The target is the Immunity protein Imm33 domain-containing protein from Pseudomonadota.

Target sequence: MLNPKIFSLPEEELPVKDVPQGYAIVSDQVAKEGMPIRFLYREEPDAAFPPDSGWRMFSGFEDDDYADNADNFHFYSLQRMANYQPAIAKLLHSPTGSVFEQDLHQPDFVAVSDWEIPQE

Starting nanobody (VHH), numbered sequentially along the chain: EVQLQESGGGLVQAGGSLRLSCAASGRSSITGAVGWFRQAPGKEREFVAEIRSIFSRTYYADSVKGRFTISRDNAKNTVYLQMNSLKPEDTAVYYCAAFTPEDLEWAYWGQGTQVTVSS

The two are predicted to dock like this:
């Protein structure tokens, strides 16, 4: 279940509260086009931006050219994203190195073990 | 607009293999995701497999997991469905479809290729 109206609410009015602090990098296909998050992973935060949680969130339909263009991605608080798509809220407590994807036929996320987060 | 053309269908005995191809033309690349669907006589169209753009992640219907493999060759703008250990219940017309970000749906469909698996 998605709640796109939460993008216009102040942070203090967001109903889901049990969420780690910080920001995620989110695909515009999710945040602007309204697609569900279907792929997300947590890498080491960017030390140049201390609020970065390390979470990166995608619709799953970004091709290589789209994903390589930084203008297609923006920061959003973890609280905002968990209110947008409550199904991810408990996943956001997972440690660096975690990778999750959503099945085509079920709302549940599964842990991914056959893909490695790129190291920088 | 994207145009999709399936090929590789045919008659095969149970236990055999076939490889289907989905070639895209029109706009220069398959974007978003490509999926395979199938429809047996008297049944509704059902999902078979999908390959998404992001990291080439693949997804399969439970009925084909472990037997079918979807893959993509970007240089040829073509998606493949390798079908192994075929069963009579795999008999159907197989369609490829493209999900595009502009349309946010499975907007383009091929005309289908027949796969018949005999006992």
């Amino acid at each position: 279940m998605l709640n796109p109206k939460i993008f216009s609410l102040p942070e203090e009015e967001l109903p889901v509260k049990d969420v780690p602090q910080g920001y995620a990098i989110v695909s515009d296909q999710v945040a602007k086009e309204g697609m569900p998050i279907r792929f997300l992973y947590r890498e080491e935060p960017d030390a140049a931006f201390p609020p970065d949680s390390g979470w990166r969130m995608f619709s799953g339909f970004e091709d290589d050219d789209y994903a390589d263009n930084a203008d297609n991605f923006h920061f959003y608080s973890l609280q905002r994203m968990a209110n947008y798509q409550p199904a991810i809220a408990k996943l956001l407590h997972s440690p660096t190195g975690s990778v999750f994807e959503q099945d085509l036929h079920q709302p549940d996320f599964v842990a991914v073990s056959d893909w490695e987060i790129p190291q920088e | 607009e994207v145009q999709l053309q399936e090929s590789g269908g045919g008659l095969v005995q149970a236990g055999g293999s076939l490889r289907l191809s989905c070639a895209a033309s029109g706009r220069s690349s398959i974007t978003g995701a490509v999926g395979w669907f199938r429809q047996a006589p008297g049944k509704e169209r059902e999902f078979v497999a999908e390959i998404r753009s992001i990291f080439s992640r693949t997804y399969y219907a439970d009925s084909v997991k472990g037997r079918f493999t979807i893959s993509r060759d970007n240089a040829k703008n073509t998606v493949y469905l390798q079908m192994n250990s075929l069963k009579p219940e795999d008999t159907a017309v197989y369609y490829c479809a493209a999900f595009t970000p502009e349309d946010l749906e499975w907007a383009y469909w091929g005309q289908g290729t027949q796969v018949t698996v005999s006992s």

All structures and effects here are computed, not measured, and come from comparing predicted interfaces.

## Step 1: CDR2 position 59

The binder mutation p.Tyr59Phe ranks higher than the starting design and becomes the running best. Tyr59 both touches and hydrogen-bonds to target Glu101. Phe59 gives up that bond but keeps the contact and also reaches target Asp103, suggesting that the ring matters more here than the hydroxyl.

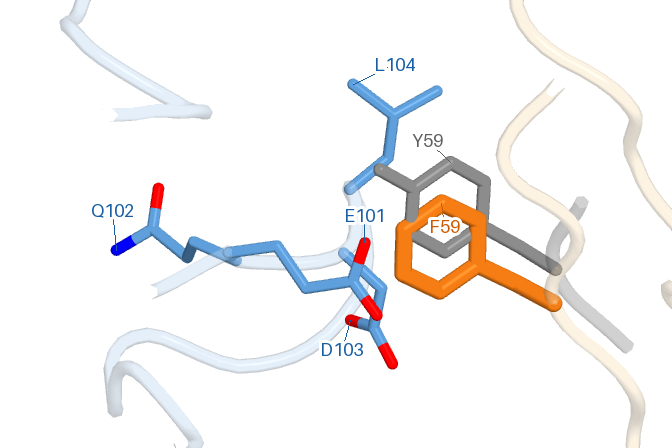
Close-up of p.Tyr59Phe with target Glu101, Gln102, Asp103 and Leu104, showing the old side chain in gray, the new one in orange and target residues in blue. These views use one predicted model apiece and draw its polar contacts as dashes; the text goes by what most predictions agree on, which may be fewer bonds.

## Step 2: CDR1 position 32

With p.Gly32Val, the nanobody is predicted to bind far worse than the running best. Gly32 only grazes target Gly60 and Phe61, whereas valine lies against target Phe61 and Asp63. The added contact does not explain the loss; a branched side chain may strain a loop that relies on glycine's flexibility.

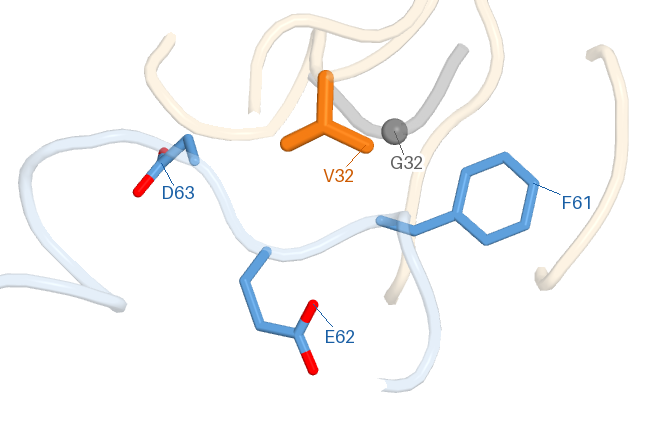
Position 32 in p.Gly32Val, with target Phe61, Glu62 and Asp63.

## Step 3: CDR3 position 99

The predicted effect of p.Phe99Tyr is negative. Tyrosine keeps the phenylalanine's contact with target Phe61 and adds one with target Leu104. These neighbors are nonpolar, so the hydroxyl may be partly buried without a hydrogen-bond partner.

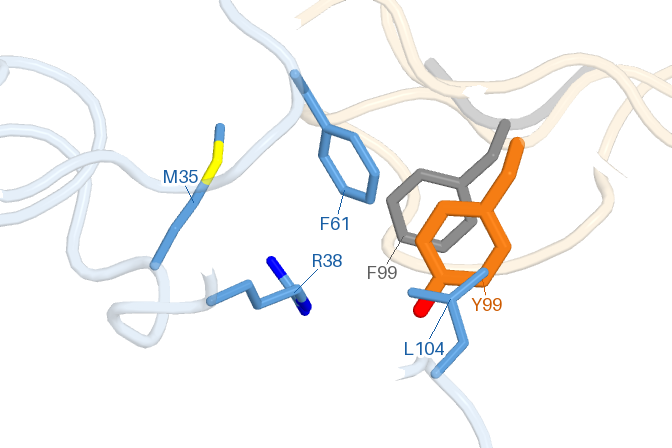
Target Met35, Arg38, Phe61 and Leu104 around p.Phe99Tyr.

## Step 4: CDR2 position 55

The p.Phe55Leu variant ranks far lower than the running best. Phe55 sits among the aromatic target residues Phe39, Tyr41 and Trp115. With leucine, the complex cannot be modelled reliably, which suggests that hydrophobicity alone does not replace the ring.

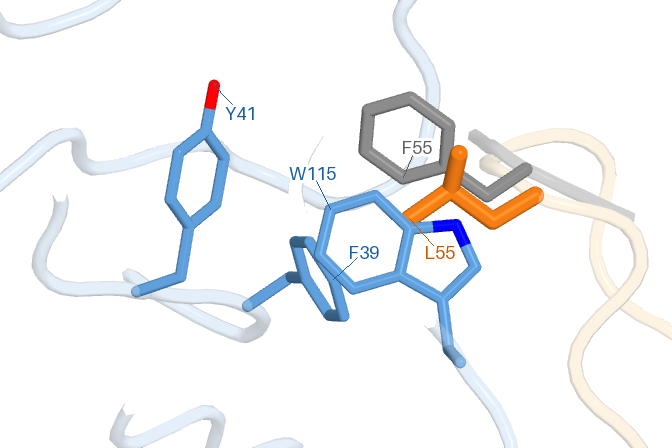
The p.Phe55Leu site with target Phe39, Tyr41 and Trp115.

## Step 5: CDR3 position 99

Removing the side chain through p.Phe99Gly is expected to reduce affinity. Position 99 no longer rests against target Phe61, and binder Leu104 also loses its contact with target Met35. The phenyl ring probably both covers nonpolar target surface and helps hold CDR3 in place.

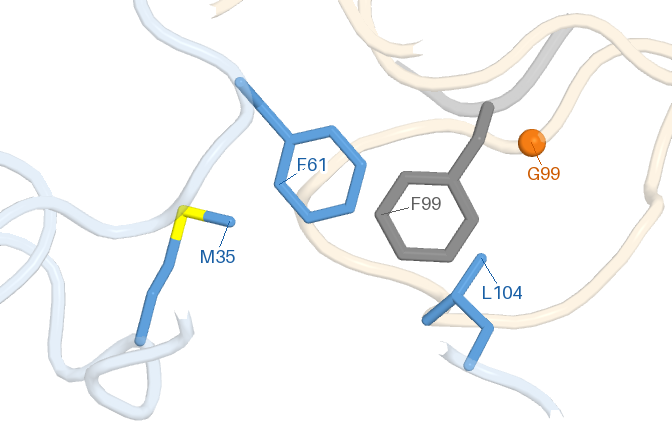
Close-up of p.Phe99Gly with target Met35, Phe61 and Leu104.

## Step 6: CDR2 position 59

The p.Phe59Leu variant is a much poorer predicted binder. Where the ring meets target Glu101 and Asp103, leucine only brushes Asp103. Binder Arg52 gains a salt bridge to target Glu101, but it and binder Ala33 both lose contact with target Phe61. The flat ring may help set how the whole nanobody sits.

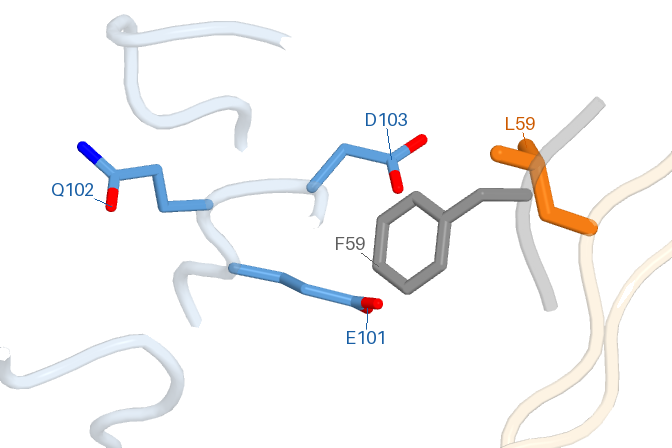
Target Glu101, Gln102 and Asp103 beside p.Phe59Leu.

## Step 7: CDR2 position 55

A larger ring, introduced by p.Phe55Trp, has a strongly negative predicted effect. Tryptophan still meets target Phe39 and Trp115, but exchanges target Tyr41 for Phe58. Aromatic character is evidently not enough, and the bulkier indole may fit this cluster less well than a phenyl ring.

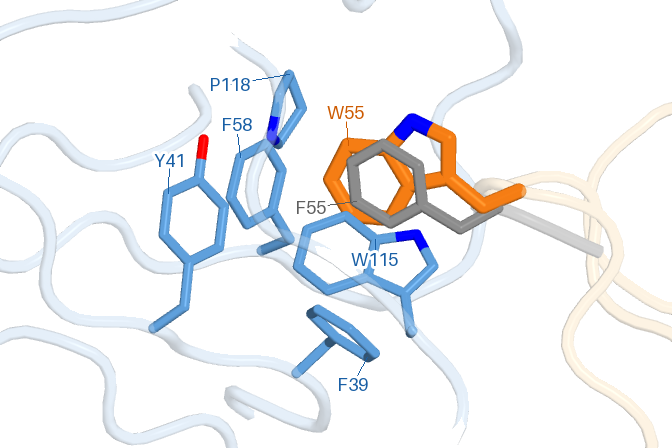
The p.Phe55Trp site with target Phe39, Tyr41, Phe58, Trp115 and Pro118.

## Step 8: CDR2 position 57

The mutation p.Arg57Gly is expected to reduce affinity sharply. Arg57 lies against target Phe39 and forms salt bridges with target Glu101 and Asp114. Glycine can do neither, and the prediction no longer settles on a dependable binding mode, consistent with the arginine acting as an anchor.

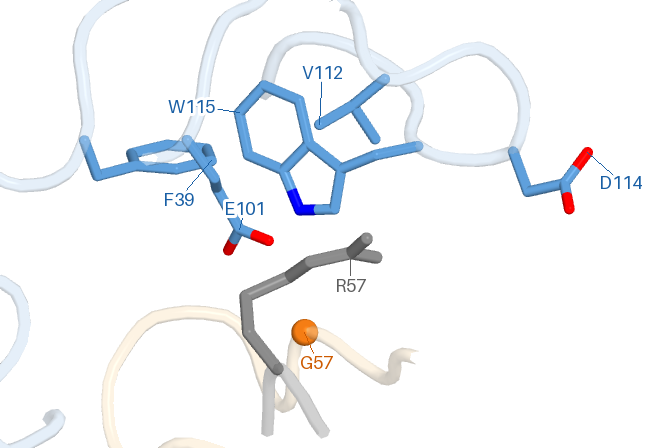
Close-up of p.Arg57Gly with target Phe39, Glu101, Val112, Asp114 and Trp115.

## Step 9: CDR2 position 54

With p.Ile54Tyr, the design ranks far lower. Ile54 contacts target Phe58 and Gly60, while its backbone hydrogen-bonds to the backbone of target Gly60 and Glu62. Tyrosine instead lies against target Glu62 and Ala67, and those bonds disappear. The ring is probably too bulky to let the two main chains pair.

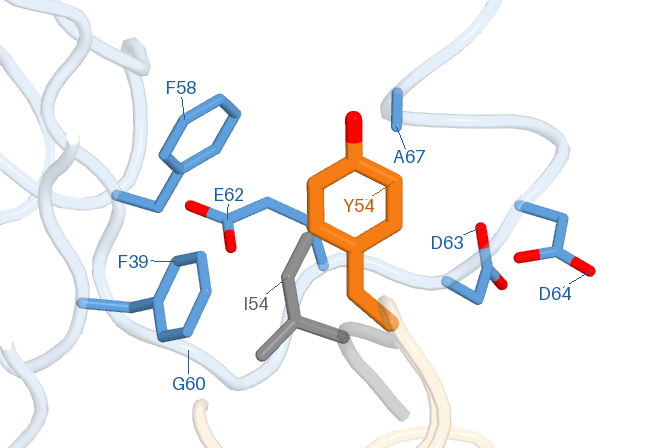
Position 54 in p.Ile54Tyr, with target Phe58, Gly60, Glu62 and Ala67 among the residues drawn.

## Step 10: CDR2 position 54

The more conservative p.Ile54Val is also predicted to bind far worse than the running best. Valine retains the contacts with target Phe58 and Gly60 and the backbone bond to Glu62, but loses the bond to Gly60. That is a modest change for so large an effect; the shorter side chain may leave the site underfilled.

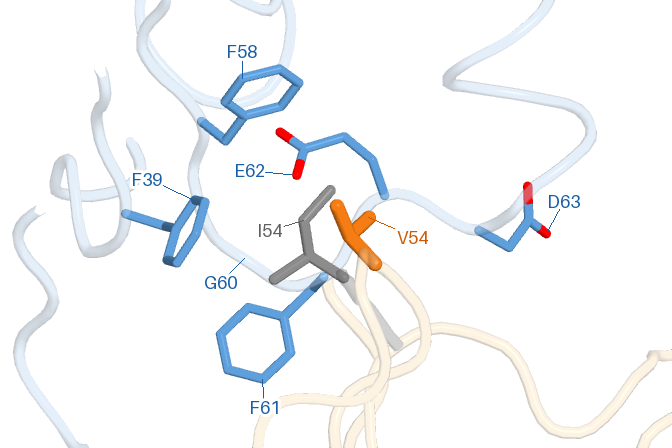
Target Phe39, Phe58 and Gly60 through Asp63 around p.Ile54Val.

## Step 11: CDR2 position 53

The p.Ser53Ile variant ranks about level with the running best and is not carried forward. Serine touches target Phe61 and Asp63, whereas isoleucine only skims target Asp64. Binder Ile54 gains contact with target Glu62, which may offset the loss.

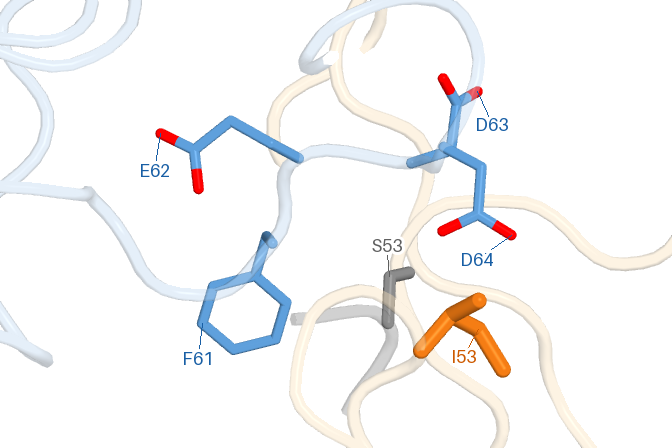
The p.Ser53Ile site with target Phe61, Glu62, Asp63 and Asp64.

## Step 12: CDR2 position 55

For p.Phe55Met, the predicted effect is strongly negative. No trustworthy complex emerges once the ring facing target Phe39, Tyr41 and Trp115 is replaced. Methionine is hydrophobic and similar in volume, but its flexible chain presumably cannot reproduce a rigid, flat face.

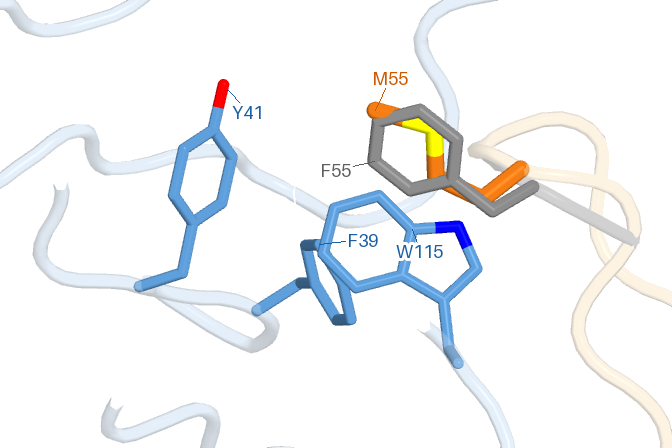
Close-up of p.Phe55Met with target Phe39, Tyr41 and Trp115.

## Step 13: CDR2 position 57

The nanobody carrying p.Arg57Ser is a far poorer predicted binder. As with glycine, its placement on the target becomes uncertain. Serine is polar, but lacks the charge and length with which arginine bridges target Glu101 and Asp114 while covering target Phe39.

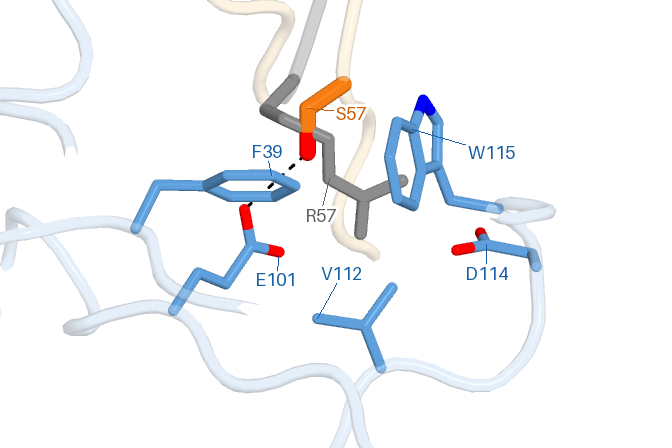
Target Phe39, Glu101, Val112, Asp114 and Trp115 around p.Arg57Ser.

## Step 14: CDR3 position 99

Introducing p.Phe99Lys is expected to reduce affinity greatly. Lysine maintains contact with target Phe61 but brings a positive charge close to target Arg38. Repulsion, added to the loss of the ring, could explain why the penalty exceeds that of tyrosine or glycine.

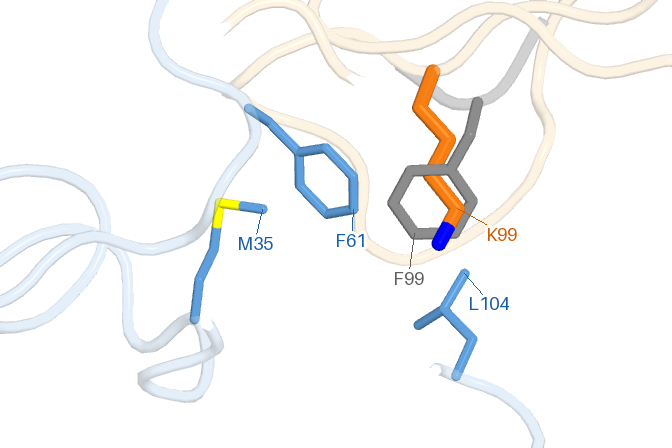
Position 99 in p.Phe99Lys, with target Met35, Phe61 and Leu104.

## Step 15: CDR2 position 55

The mutation p.Phe55Val ranks far lower than the running best and leaves the binding geometry unresolved. Valine is probably too short to span target Phe39, Tyr41 and Trp115 as phenylalanine does. Together with leucine, methionine and tryptophan, it points to a site selective for both size and shape.

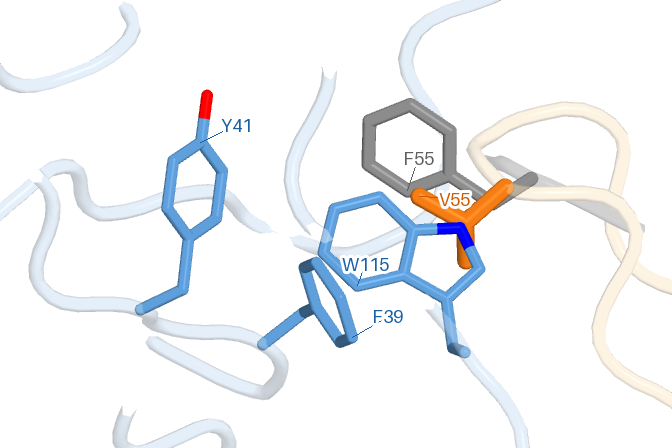
The p.Phe55Val site with target Phe39, Tyr41 and Trp115.

## Step 16: CDR2 position 54

The mutation p.Ile54Leu is expected to enhance affinity and joins p.Tyr59Phe in the running best. Leucine preserves the contacts with target Phe58 and Gly60 and the backbone bonds to Gly60 and Glu62, and additionally reaches target Phe39. Binder Leu104 loses contact with target Met35. Branching farther from the backbone likely lets leucine fill the site better than isoleucine or valine, without tyrosine's bulk.

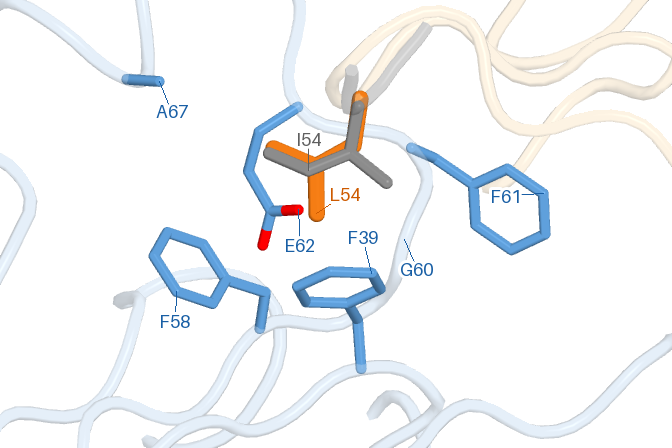
Close-up of p.Ile54Leu with target Phe39, Phe58, Gly60, Phe61, Glu62 and Ala67.

## Step 17: CDR1 position 30

With p.Ile30Gly, the design is predicted to bind better, and it becomes the running best. Ile30 has no consistent partner on the target, whereas Gly30 forms a backbone hydrogen bond to target Asp63, perhaps because the loop can now bend closer.

Other contacts shift too. Binder Pro101 meets target Gln29, binder Leu104 regains target Met35, and framework Phe47 moves from target His105 to target Leu104. Binder Glu50 loses its interactions with both of those residues. The gain may therefore reflect a wider resettling as well as the new bond.

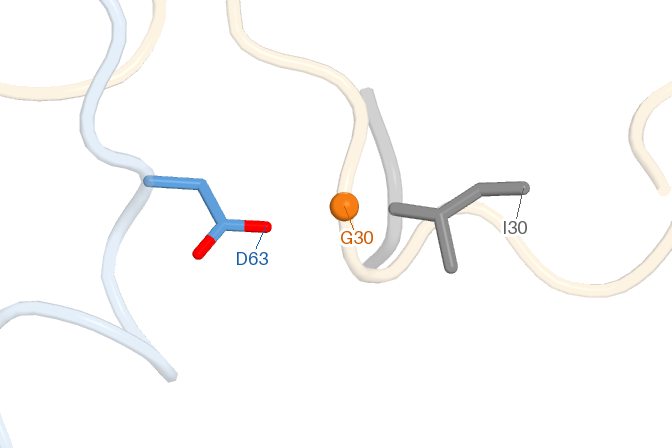
Close-up of p.Ile30Gly with target Asp63, the old binder overlaid on the new pose.

## Step 18: CDR1 position 33

The p.Ala33Gly variant ranks far lower than the running best. The alanine methyl rests on target Phe61, which glycine hardly reaches. Binder Pro101 also loses Phe61, and the bond from binder Gly30 to target Asp63 disappears. Despite a new hydrogen bond from binder Arg52 to the backbone of target Gln102, removing the methyl seems to loosen the fit around Phe61.

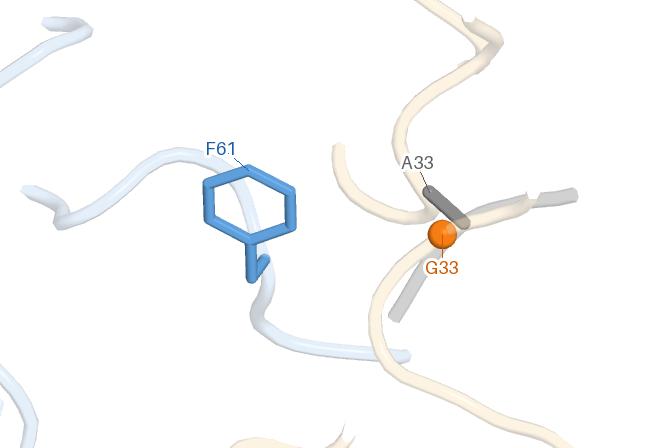
Target Phe61 beside p.Ala33Gly.

## Step 19: CDR2 position 59

The predicted effect of p.Phe59Arg is strongly negative. In the running best, Phe59 contacts target Glu101 and Leu104; arginine trades these for a salt bridge with target Asp103. Binder Arg52 gains a salt bridge to target Glu101, but binder Ala33 leaves target Phe61 and binder Gly30 loses target Asp63. The pattern resembles that of leucine, suggesting that new charge pairs cannot replace the ring's positioning role.

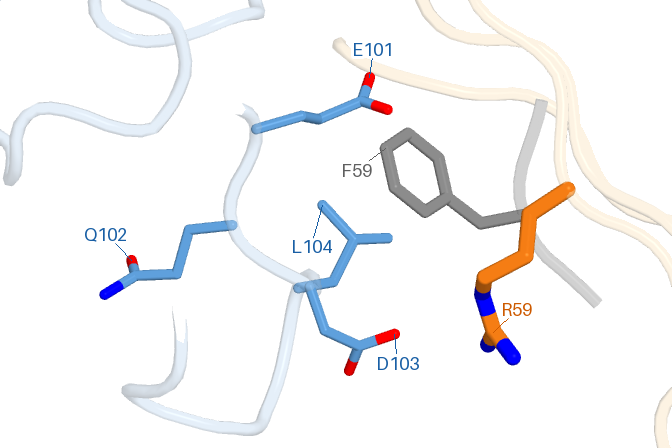
Position 59 in p.Phe59Arg, with target Glu101, Gln102, Asp103 and Leu104.

## The resulting design

The best design overall carries p.Ile30Gly + p.Ile54Leu + p.Tyr59Phe. It ranks far higher than the starting nanobody, and its interface is predicted with confidence.

Final sequence: EVQLQESGGGLVQAGGSLRLSCAASGRSSGTGAVGWFRQAPGKEREFVAEIRSLFSRTFYADSVKGRFTISRDNAKNTVYLQMNSLKPEDTAVYYCAAFTPEDLEWAYWGQGTQVTVSS

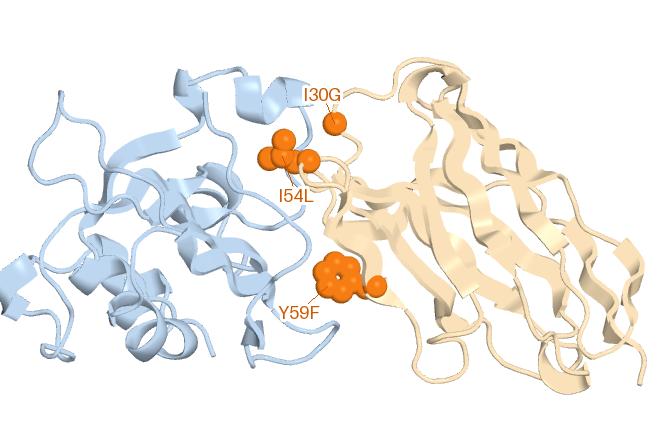
The whole final complex, with the target in pale blue, the binder in pale orange and side chains that differ from the start as orange spheres.

## What the predictions favor

The predictions favor an interface led by CDR2. Binder position 55 calls for phenylalanine against the target's aromatic cluster, which in the final complex comprises Phe39, Phe58 and Trp115. Position 57 calls for arginine, whose long, charged side chain pairs with target Glu101 and Asp114. Position 54 does best with leucine, beside target Phe58 and with its backbone bonded to target Glu62. Position 59 prefers a plain phenyl ring against target Glu101 and Leu104.

CDR1 and CDR3 enclose target Phe61, where the favored binder residues are alanine at 33, phenylalanine at 99 and glycine at 32. Glycine is also favored at binder position 30, where the backbone can reach target Asp63. Position 53 tolerates either serine or isoleucine.

The changes to avoid are replacing the phenyl rings at binder positions 55, 59 and 99, removing Arg57 or the Ala33 methyl, adding bulk at 32, and using a shorter or much larger side chain at 54. Added positive charge near target Arg38 is also disfavored. On this target, an extra contact or salt bridge is not expected to help if it disturbs the close fit of the loops.